Engineer: Which surface of the target does this binder cover?

Analyst: It covers an exposed loop of mixed hydrophobic and acidic residues, along with neighboring strands, on the type I restriction enzyme HsdR N-terminal domain-containing protein from Staphylococcus aureus. All structures and outcomes here are computed predictions, and real binding may differ.

Engineer: The target sequence is: MSNIKTTLETSVGLEKDNDKLFDYITELEIQNTPENREAKVVIEERLHKEYKYELDQMTPEYGIQKGSVRIGHADVVIFHDSKDKSQENIKIIVECKRKNRRDGIEQLKTYLAGCESAEYGVWFNGEDIVYIKRLKKAPHWKTVFNIPRNGENLGLPEKKFTISGYRIS

The starting design, an 81-residue minibinder, is: NPILELLDAIAATLQELARQQTEINQQRQEEQAELRRRGRVSPAQEQQQKEQNDEDLDILGALMEAHMSTKKAKREVIAAL

Predicted structure:
């Protein structure tokens, strides 16, 4: 039983749909969880509006395969372009968590290891953000300052920093 | 335009199916959480629950992708007119 539904019903005033949540990319209704509300929708909008990735270039809830096995679902993937939305054309993988969660970076690395075309990973919990970049030797990756904007050919300078105790490798 | 009307109807159906699937996923997760609180879930049952949850997410993801494809098809039809 969800206490959220009962609480809203007892507070009356449900004439408005203020407890519904809509995915930014697809505009479909999704569960109104802290992760979706405070991280997933936020980073989707940022990727579109600030980084200029097209909505057609991104897919939420993408099932990641390794061989014949599903290893999980990425919260959002960004393809190199919208013409090929297969796993072999993923450029960026995004993993979201709710506030105060510090886990999930190893899951993101696992997804990157299964997607050889992916160049970057993003981990976001609504407050903290971590960007990682794939190195040519799998499964190596490193923390970087940012990811490219759509169409950007990086040269971005690498920056060393540790966020909340995360380790490279 | 009859093609645009069909695409709008498809999109509306996908919206309702995705809403329903989201509710099913939430209800199943709540039931699974209750069983765990009661200590009634074996390791084998936990694996079964994970597999069911993965299948539920596969369905939602497919509906999301179909909806995005339908919206793209609509834009392409408009551009061809």
């Amino acid at each position: 039983m969800s206490n959220i539904k009962t609480t809203l019903e007892t507070s009356v005033g449900l004439e408005k749909d203020n407890d519904k949540l809509f995915d930014y990319i697809t505009e479909l209704e999704i569960q109104n969880t802290p992760e979706n509300r405070e991280a997933k929708v936020v980073i989707e909008e940022r990727l579109h509006k600030e980084y200029k990735y097209e909505l057609d270039q991104m897919t939420p809830e993408y099932g990641i395969q390794k061989g014949s096995v599903r290893i999980g679902h990425a919260d959002v993937v960004i393809f190199h372009d919208s013409k090929d939305k297969s796993q072999e054309n993923i450029k960026i993988i995004v993993e979201c968590k709710r506030k105060n969660r510090r886990d999930g970076i190893e899951q993101l690395k696992t997804y990157l290891a299964g997607c050889e075309s992916a160049e970057y990973g993003v981990w976001f919990n609504g407050e903290d953000i971590v960007y990682i970049k794939r190195l040519k030797k799998a499964p190596h990756w490193k923390t970087v300052f940012n990811i490219p904007r759509n169409g950007e050919n990086l040269g971005l300078p690498e920056k060393k920093f540790t966020i909340s105790g995360y380790r490279i490798s | 335009n009859p093609i645009l009307e069909l695409l709008d109807a498809i999109a509306a159906t996908l919206q309702e199916l995705a809403r329903q699937q989201t509710e099913i996923n939430q209800q199943r997760q709540e039931e699974q959480a209750e069983l765990r609180r009661r200590g009634r879930v074996s390791p084998a049952q936990e694996q079964q629950q994970k597999e069911q949850n993965d299948e539920d997410l596969d369905i939602l993801g497919a509906l999301m992708e179909a909806h995005m494809s339908t919206k793209k098809a609509k834009r392409e039809v408009i551009a061809a007119l």

With that as the reference, what does the mutation E65F do?

Analyst: Binder Glu65, on helix 2, hydrogen-bonds to target Thr59 and forms a salt bridge with Lys85. The mutant is strongly disfavored by the calculation and has no reliable placement on the target. Phenylalanine can make neither polar contact, and in this sequence context nothing seems to compensate.

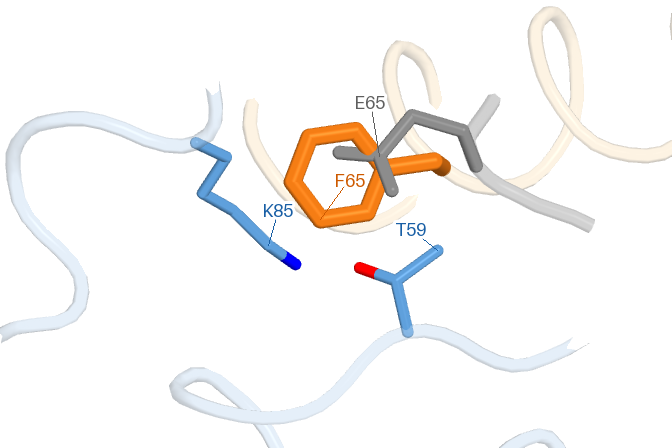
E65F is laid onto the reference pose near target Thr59 and Lys85, with the old side chain gray, the new one orange and target residues blue. In every panel, a dashed line is a polar contact in that particular model; the text counts only contacts that most of the models share.

Engineer: What about H67L?

Analyst: Binder His67, on helix 2, hydrogen-bonds to the backbone of target Thr26 and rests against Leu28. The calculation heavily disfavors the change, and the binding arrangement becomes uncertain. Leucine offers hydrophobic surface, but probably cannot replace a flat ring that also forms hydrogen bonds.

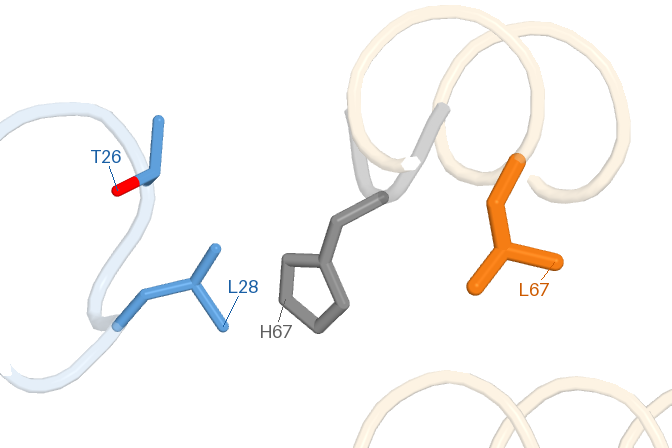
H67L is overlaid on the reference pose beside target Thr26 and Leu28.

Engineer: How does D58E fare?

Analyst: Binder Asp58, on helix 2, makes a salt bridge with target Arg70 and a hydrogen bond to His73. This mutant is sharply disfavored, with no trustworthy complex predicted. The charge is unchanged, so the extra methylene may carry the carboxylate past the spot where it meets both partners.

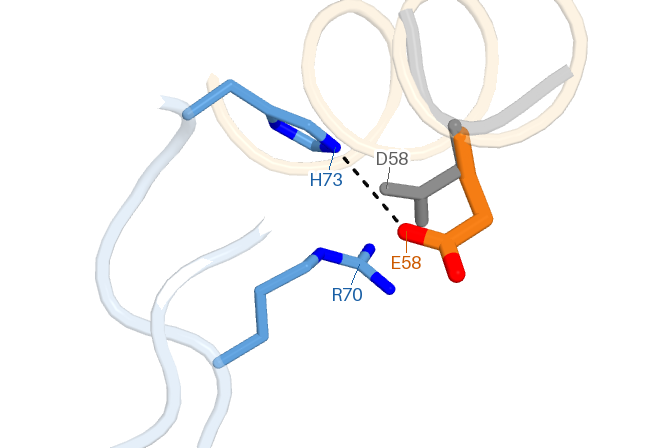
D58E is shown with target Arg70 and His73.

Engineer: And Q26I, on helix 1?

Analyst: Binder Gln26 lies against target Gln31. Isoleucine is disfavored, and the model cannot place the binder with confidence. A branched hydrocarbon is plausibly a poorer neighbor for the target's amide than a flexible, polar glutamine.

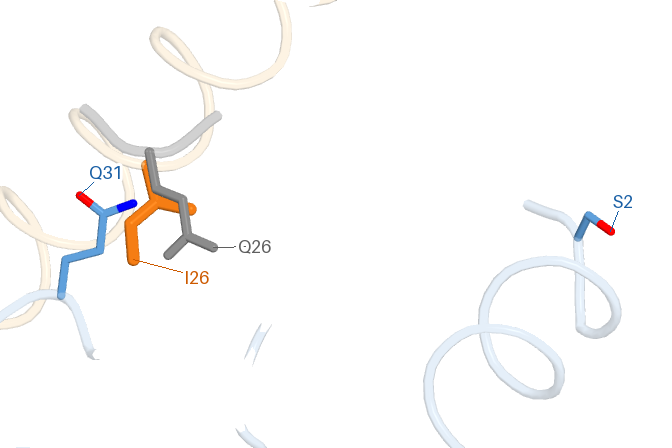
Q26I is shown with target Ser2 and Gln31.

Engineer: What happens with A18D?

Analyst: Binder Ala18, on helix 1, touches target Leu28. The calculation strongly disfavors aspartate here and yields no dependable pose. Pressing a charge against a leucine likely strips away water without supplying a polar partner.

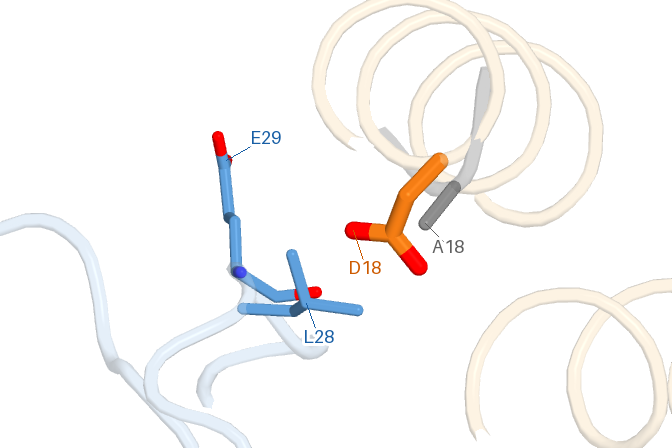
A18D appears beside target Leu28 and Glu29.

Engineer: What about K72R?

Analyst: Binder Lys72, on helix 2, only grazes target Asp56 and Ser82. The mutant is favored by the calculation and becomes the reference. Arg72 sits near target Lys85, a like charge, while binder Glu65 gains packing against that lysine. The added packing may help, but these contacts do not clearly explain the gain.

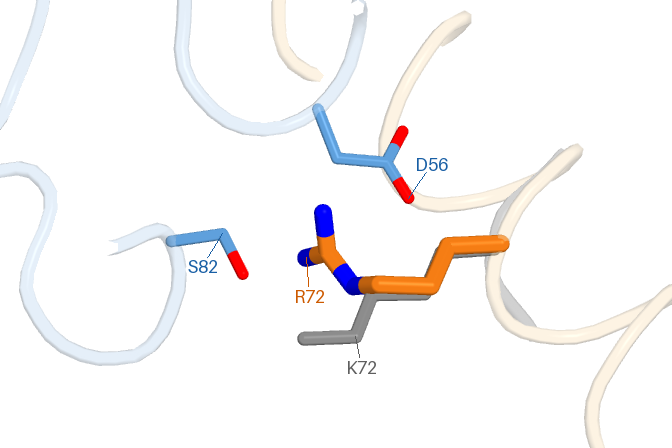
K72R is shown with target Asp56 and Ser82.

Engineer: With Arg72 in place, what does R19K do?

Analyst: In this reference, binder Arg19 on helix 1 just brushes target Glu29. Lysine is disfavored. It ends up close to target Lys20, so repulsion may contribute, although Arg72 shows that a nearby like charge need not decide the outcome.

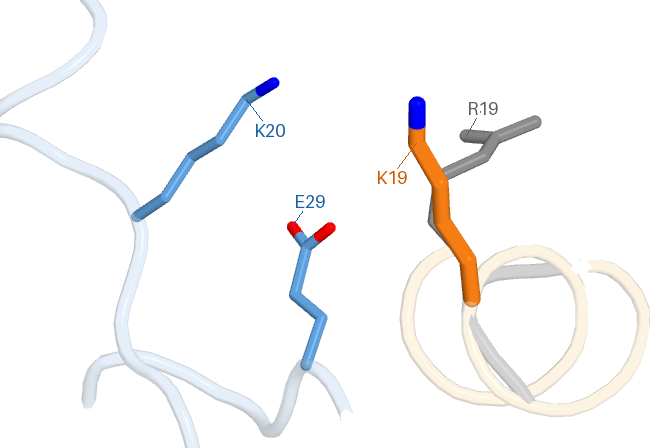
R19K appears with target Lys20 and Glu29.

Engineer: And T22K?

Analyst: Binder Thr22, on helix 1, hydrogen-bonds to the backbone of target Glu29 and nestles against Ile30 and Gln31. The calculation disfavors this mutant by a wide margin, leaving its placement unresolved. Threonine's short hydroxyl-bearing side chain suits a close approach to the loop, where a long lysine probably cannot fit.

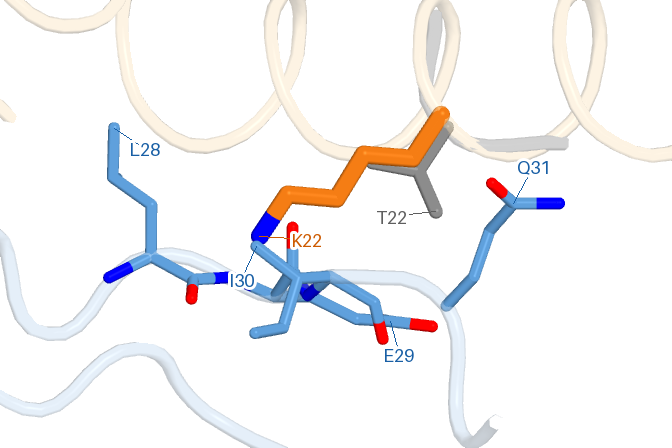
T22K is laid onto the reference pose near target Leu28, Glu29, Ile30 and Gln31.

Engineer: How do Q15K and M68Y fare together?

Analyst: Binder Gln15, on helix 1, contacts target Leu28, and binder Met68, on helix 2, lies against target Ile25 and Thr26. The pair is strongly disfavored, and no convincing pose emerges. A rigid tyrosine might crowd a site that flexible methionine fits, but the effects of the two mutations cannot be separated.

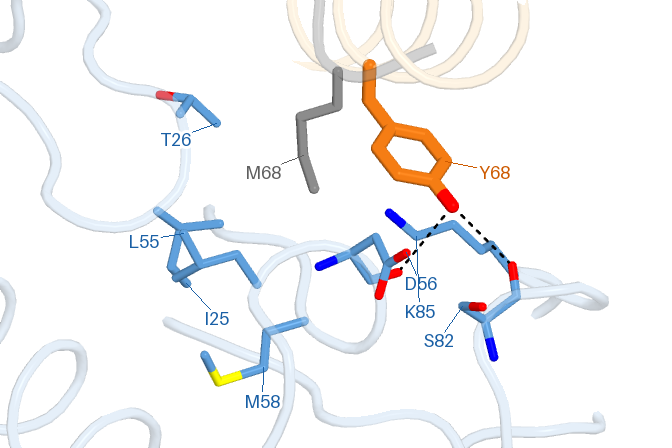
M68Y is shown among target Ile25, Thr26, Leu55, Asp56, Met58, Ser82 and Lys85.

Engineer: What does A18D do now that the reference carries Arg72?

Analyst: Binder Ala18 still rests on target Leu28. Once again the mutant is heavily disfavored and lacks a reliable pose. That supports the inference that a carboxylate is unwelcome beside this leucine.

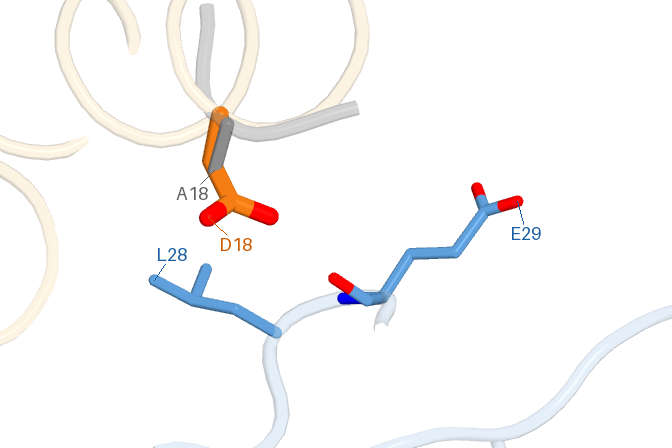
A18D is shown with target Leu28 and Glu29.

Engineer: What about E65D?

Analyst: Binder Glu65 hydrogen-bonds to target Thr59, and both packs against Lys85 and pairs with its charge. The calculation disfavors aspartate. Asp65 hardly reaches Thr59 and loses Lys85, although binder Arg72 gains a salt bridge to target Asp56. Since the charge is retained, reach seems to matter here.

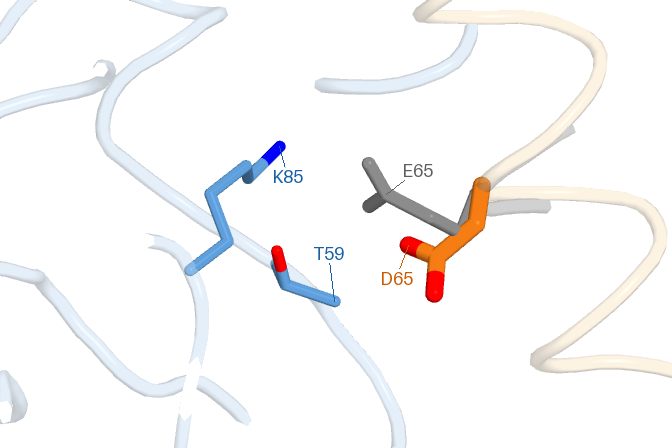
E65D appears beside target Thr59 and Lys85.

Engineer: And Q29S together with E65F?

Analyst: Binder Gln29, on helix 1, hydrogen-bonds to target Gln31, while binder Glu65 has those same contacts with target Thr59 and Lys85. This mutant is favored by the calculation, so both mutations join the reference. Ser29 keeps the bond to Gln31, and Phe65 lies against Lys85 without the former polar contacts. Binder Thr22 gains packing with target Glu29, and binder Met64 with target Asp23, while binder Asp54 loses touch with target His73.

The ring may reach the lysine's hydrocarbon stem where aspartate could not. Yet E65F alone was strongly disfavored in the starting design, so its effect appears to depend on Ser29, Arg72 or both. Neither new mutation can take the credit alone.

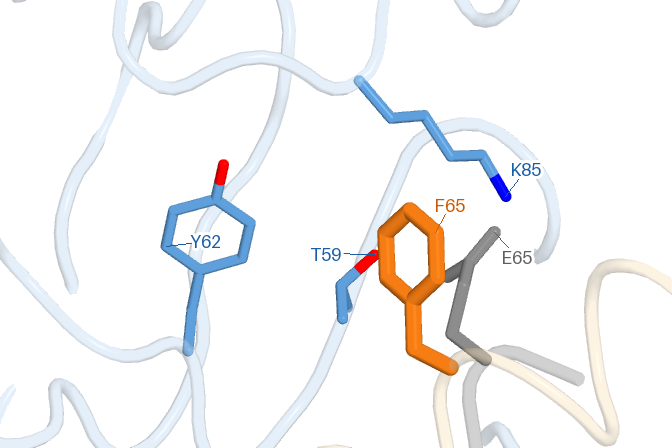
E65F is shown with target Thr59, Tyr62 and Lys85.

Engineer: What does Q15R do from there?

Analyst: Binder Gln15 leans on target Leu28. The calculation favors arginine, which is carried into the reference. Arg15 retains the Leu28 contact and adds a hydrogen bond to the backbone of target Glu27, while binder Lys71 loses its salt bridge to that residue. A long stem for packing and a tip that donates hydrogen bonds probably outweigh the loss.

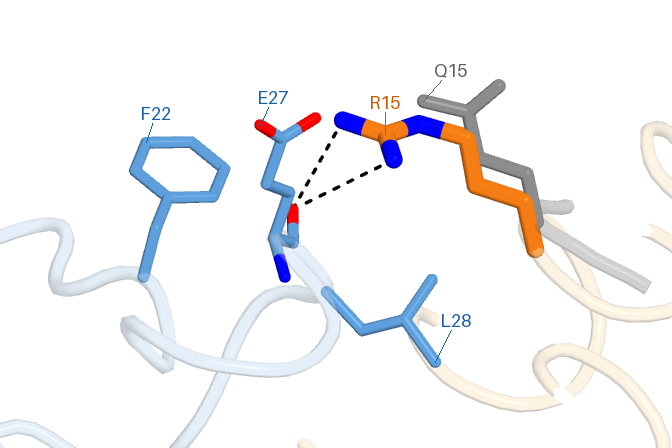
Q15R appears with target Phe22, Glu27 and Leu28.

Engineer: How about A11M?

Analyst: Binder Ala11, on helix 1, has no consistent contact with the target. Methionine is strongly disfavored, and the complex becomes uncertain. The contacts do not explain this, though extra bulk might disturb the approach to the loop.

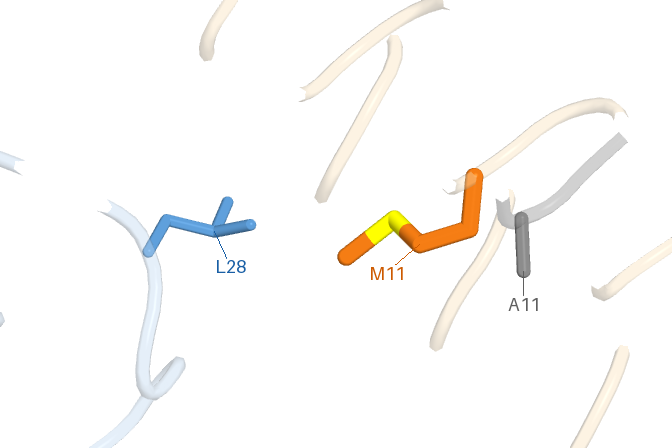
A11M is overlaid on the reference pose near target Leu28.

Engineer: And L63I with M68S?

Analyst: Both lie on binder helix 2. Leu63 makes no lasting target contact, whereas Met68 now sits against target Ile25, Thr26 and Thr59. The calculation strongly disfavors the pair. Ile63 still has no stable target partner, and Ser68 only skims Thr26 and Lys85, although binder Arg75 gains packing against target Asp56. Losing methionine's packing is the likeliest cause, but isoleucine could also unsettle the helix.

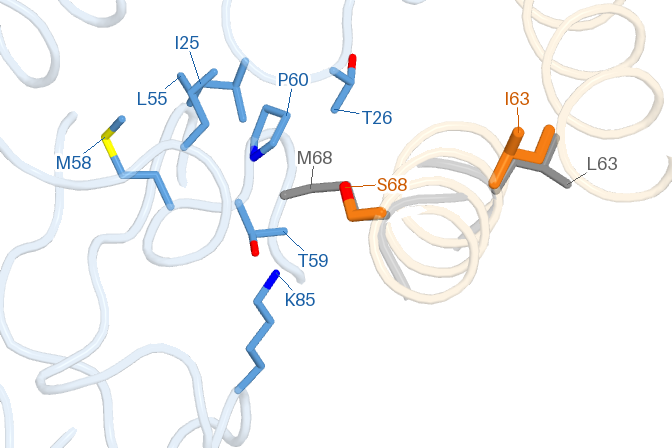
M68S and L63I are shown with target Ile25, Thr26, Leu55, Met58, Thr59, Pro60 and Lys85.

Engineer: Which design comes out best overall?

Analyst: The one carrying Q15R, Q29S, E65F and K72R. It is strongly favored over the starting design, and its interface is predicted with confidence.

Its sequence is: NPILELLDAIAATLRELARQQTEINQQRSEEQAELRRRGRVSPAQEQQQKEQNDEDLDILGALMFAHMSTKRAKREVIAAL

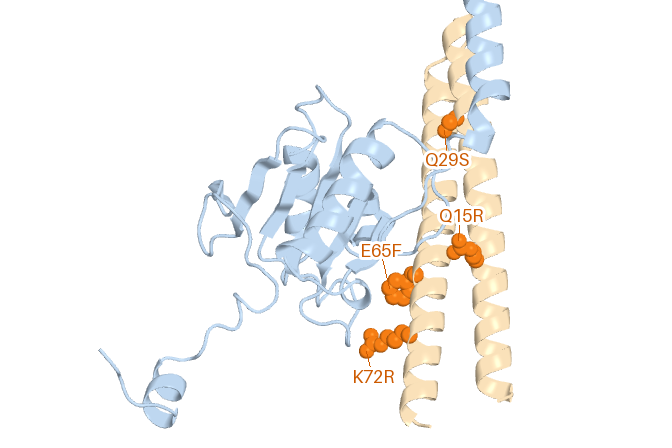
The final complex has the target in pale blue and the binder in pale orange, with side chains that differ from the start as orange spheres.

Engineer: So what does this target want from a binder?

Analyst: On helix 1, the predictions favor side chains that follow the target loop from Glu27 to Gln31. Binder Arg15 and Thr22 combine packing with hydrogen bonds to the loop's backbone, while polar Gln26 and Ser29 hydrogen-bond to target Gln31.

On helix 2, they favor a short acid, Asp58, facing target Arg70 and His73, followed by substantial packing side chains. Binder Met64 and Met68 span the loop and the adjacent strand, His67 covers target Leu28, and Phe65 meets target Tyr62 and Lys85, though that ring is favored only alongside Ser29 and Arg72. In the final model, binder Arg72 and Arg75 both form salt bridges with target Asp56. The roles of Met64 and Arg75 rest on modelled contacts alone.

The predictions argue against an acid at binder position 18, methionine at 11, lysine at 19 or 22, aliphatic replacements at 26 or 67, and lengthening the acid at 58 or shortening it at 65. They also lean toward keeping Met68, although its replacements appear only in double mutants.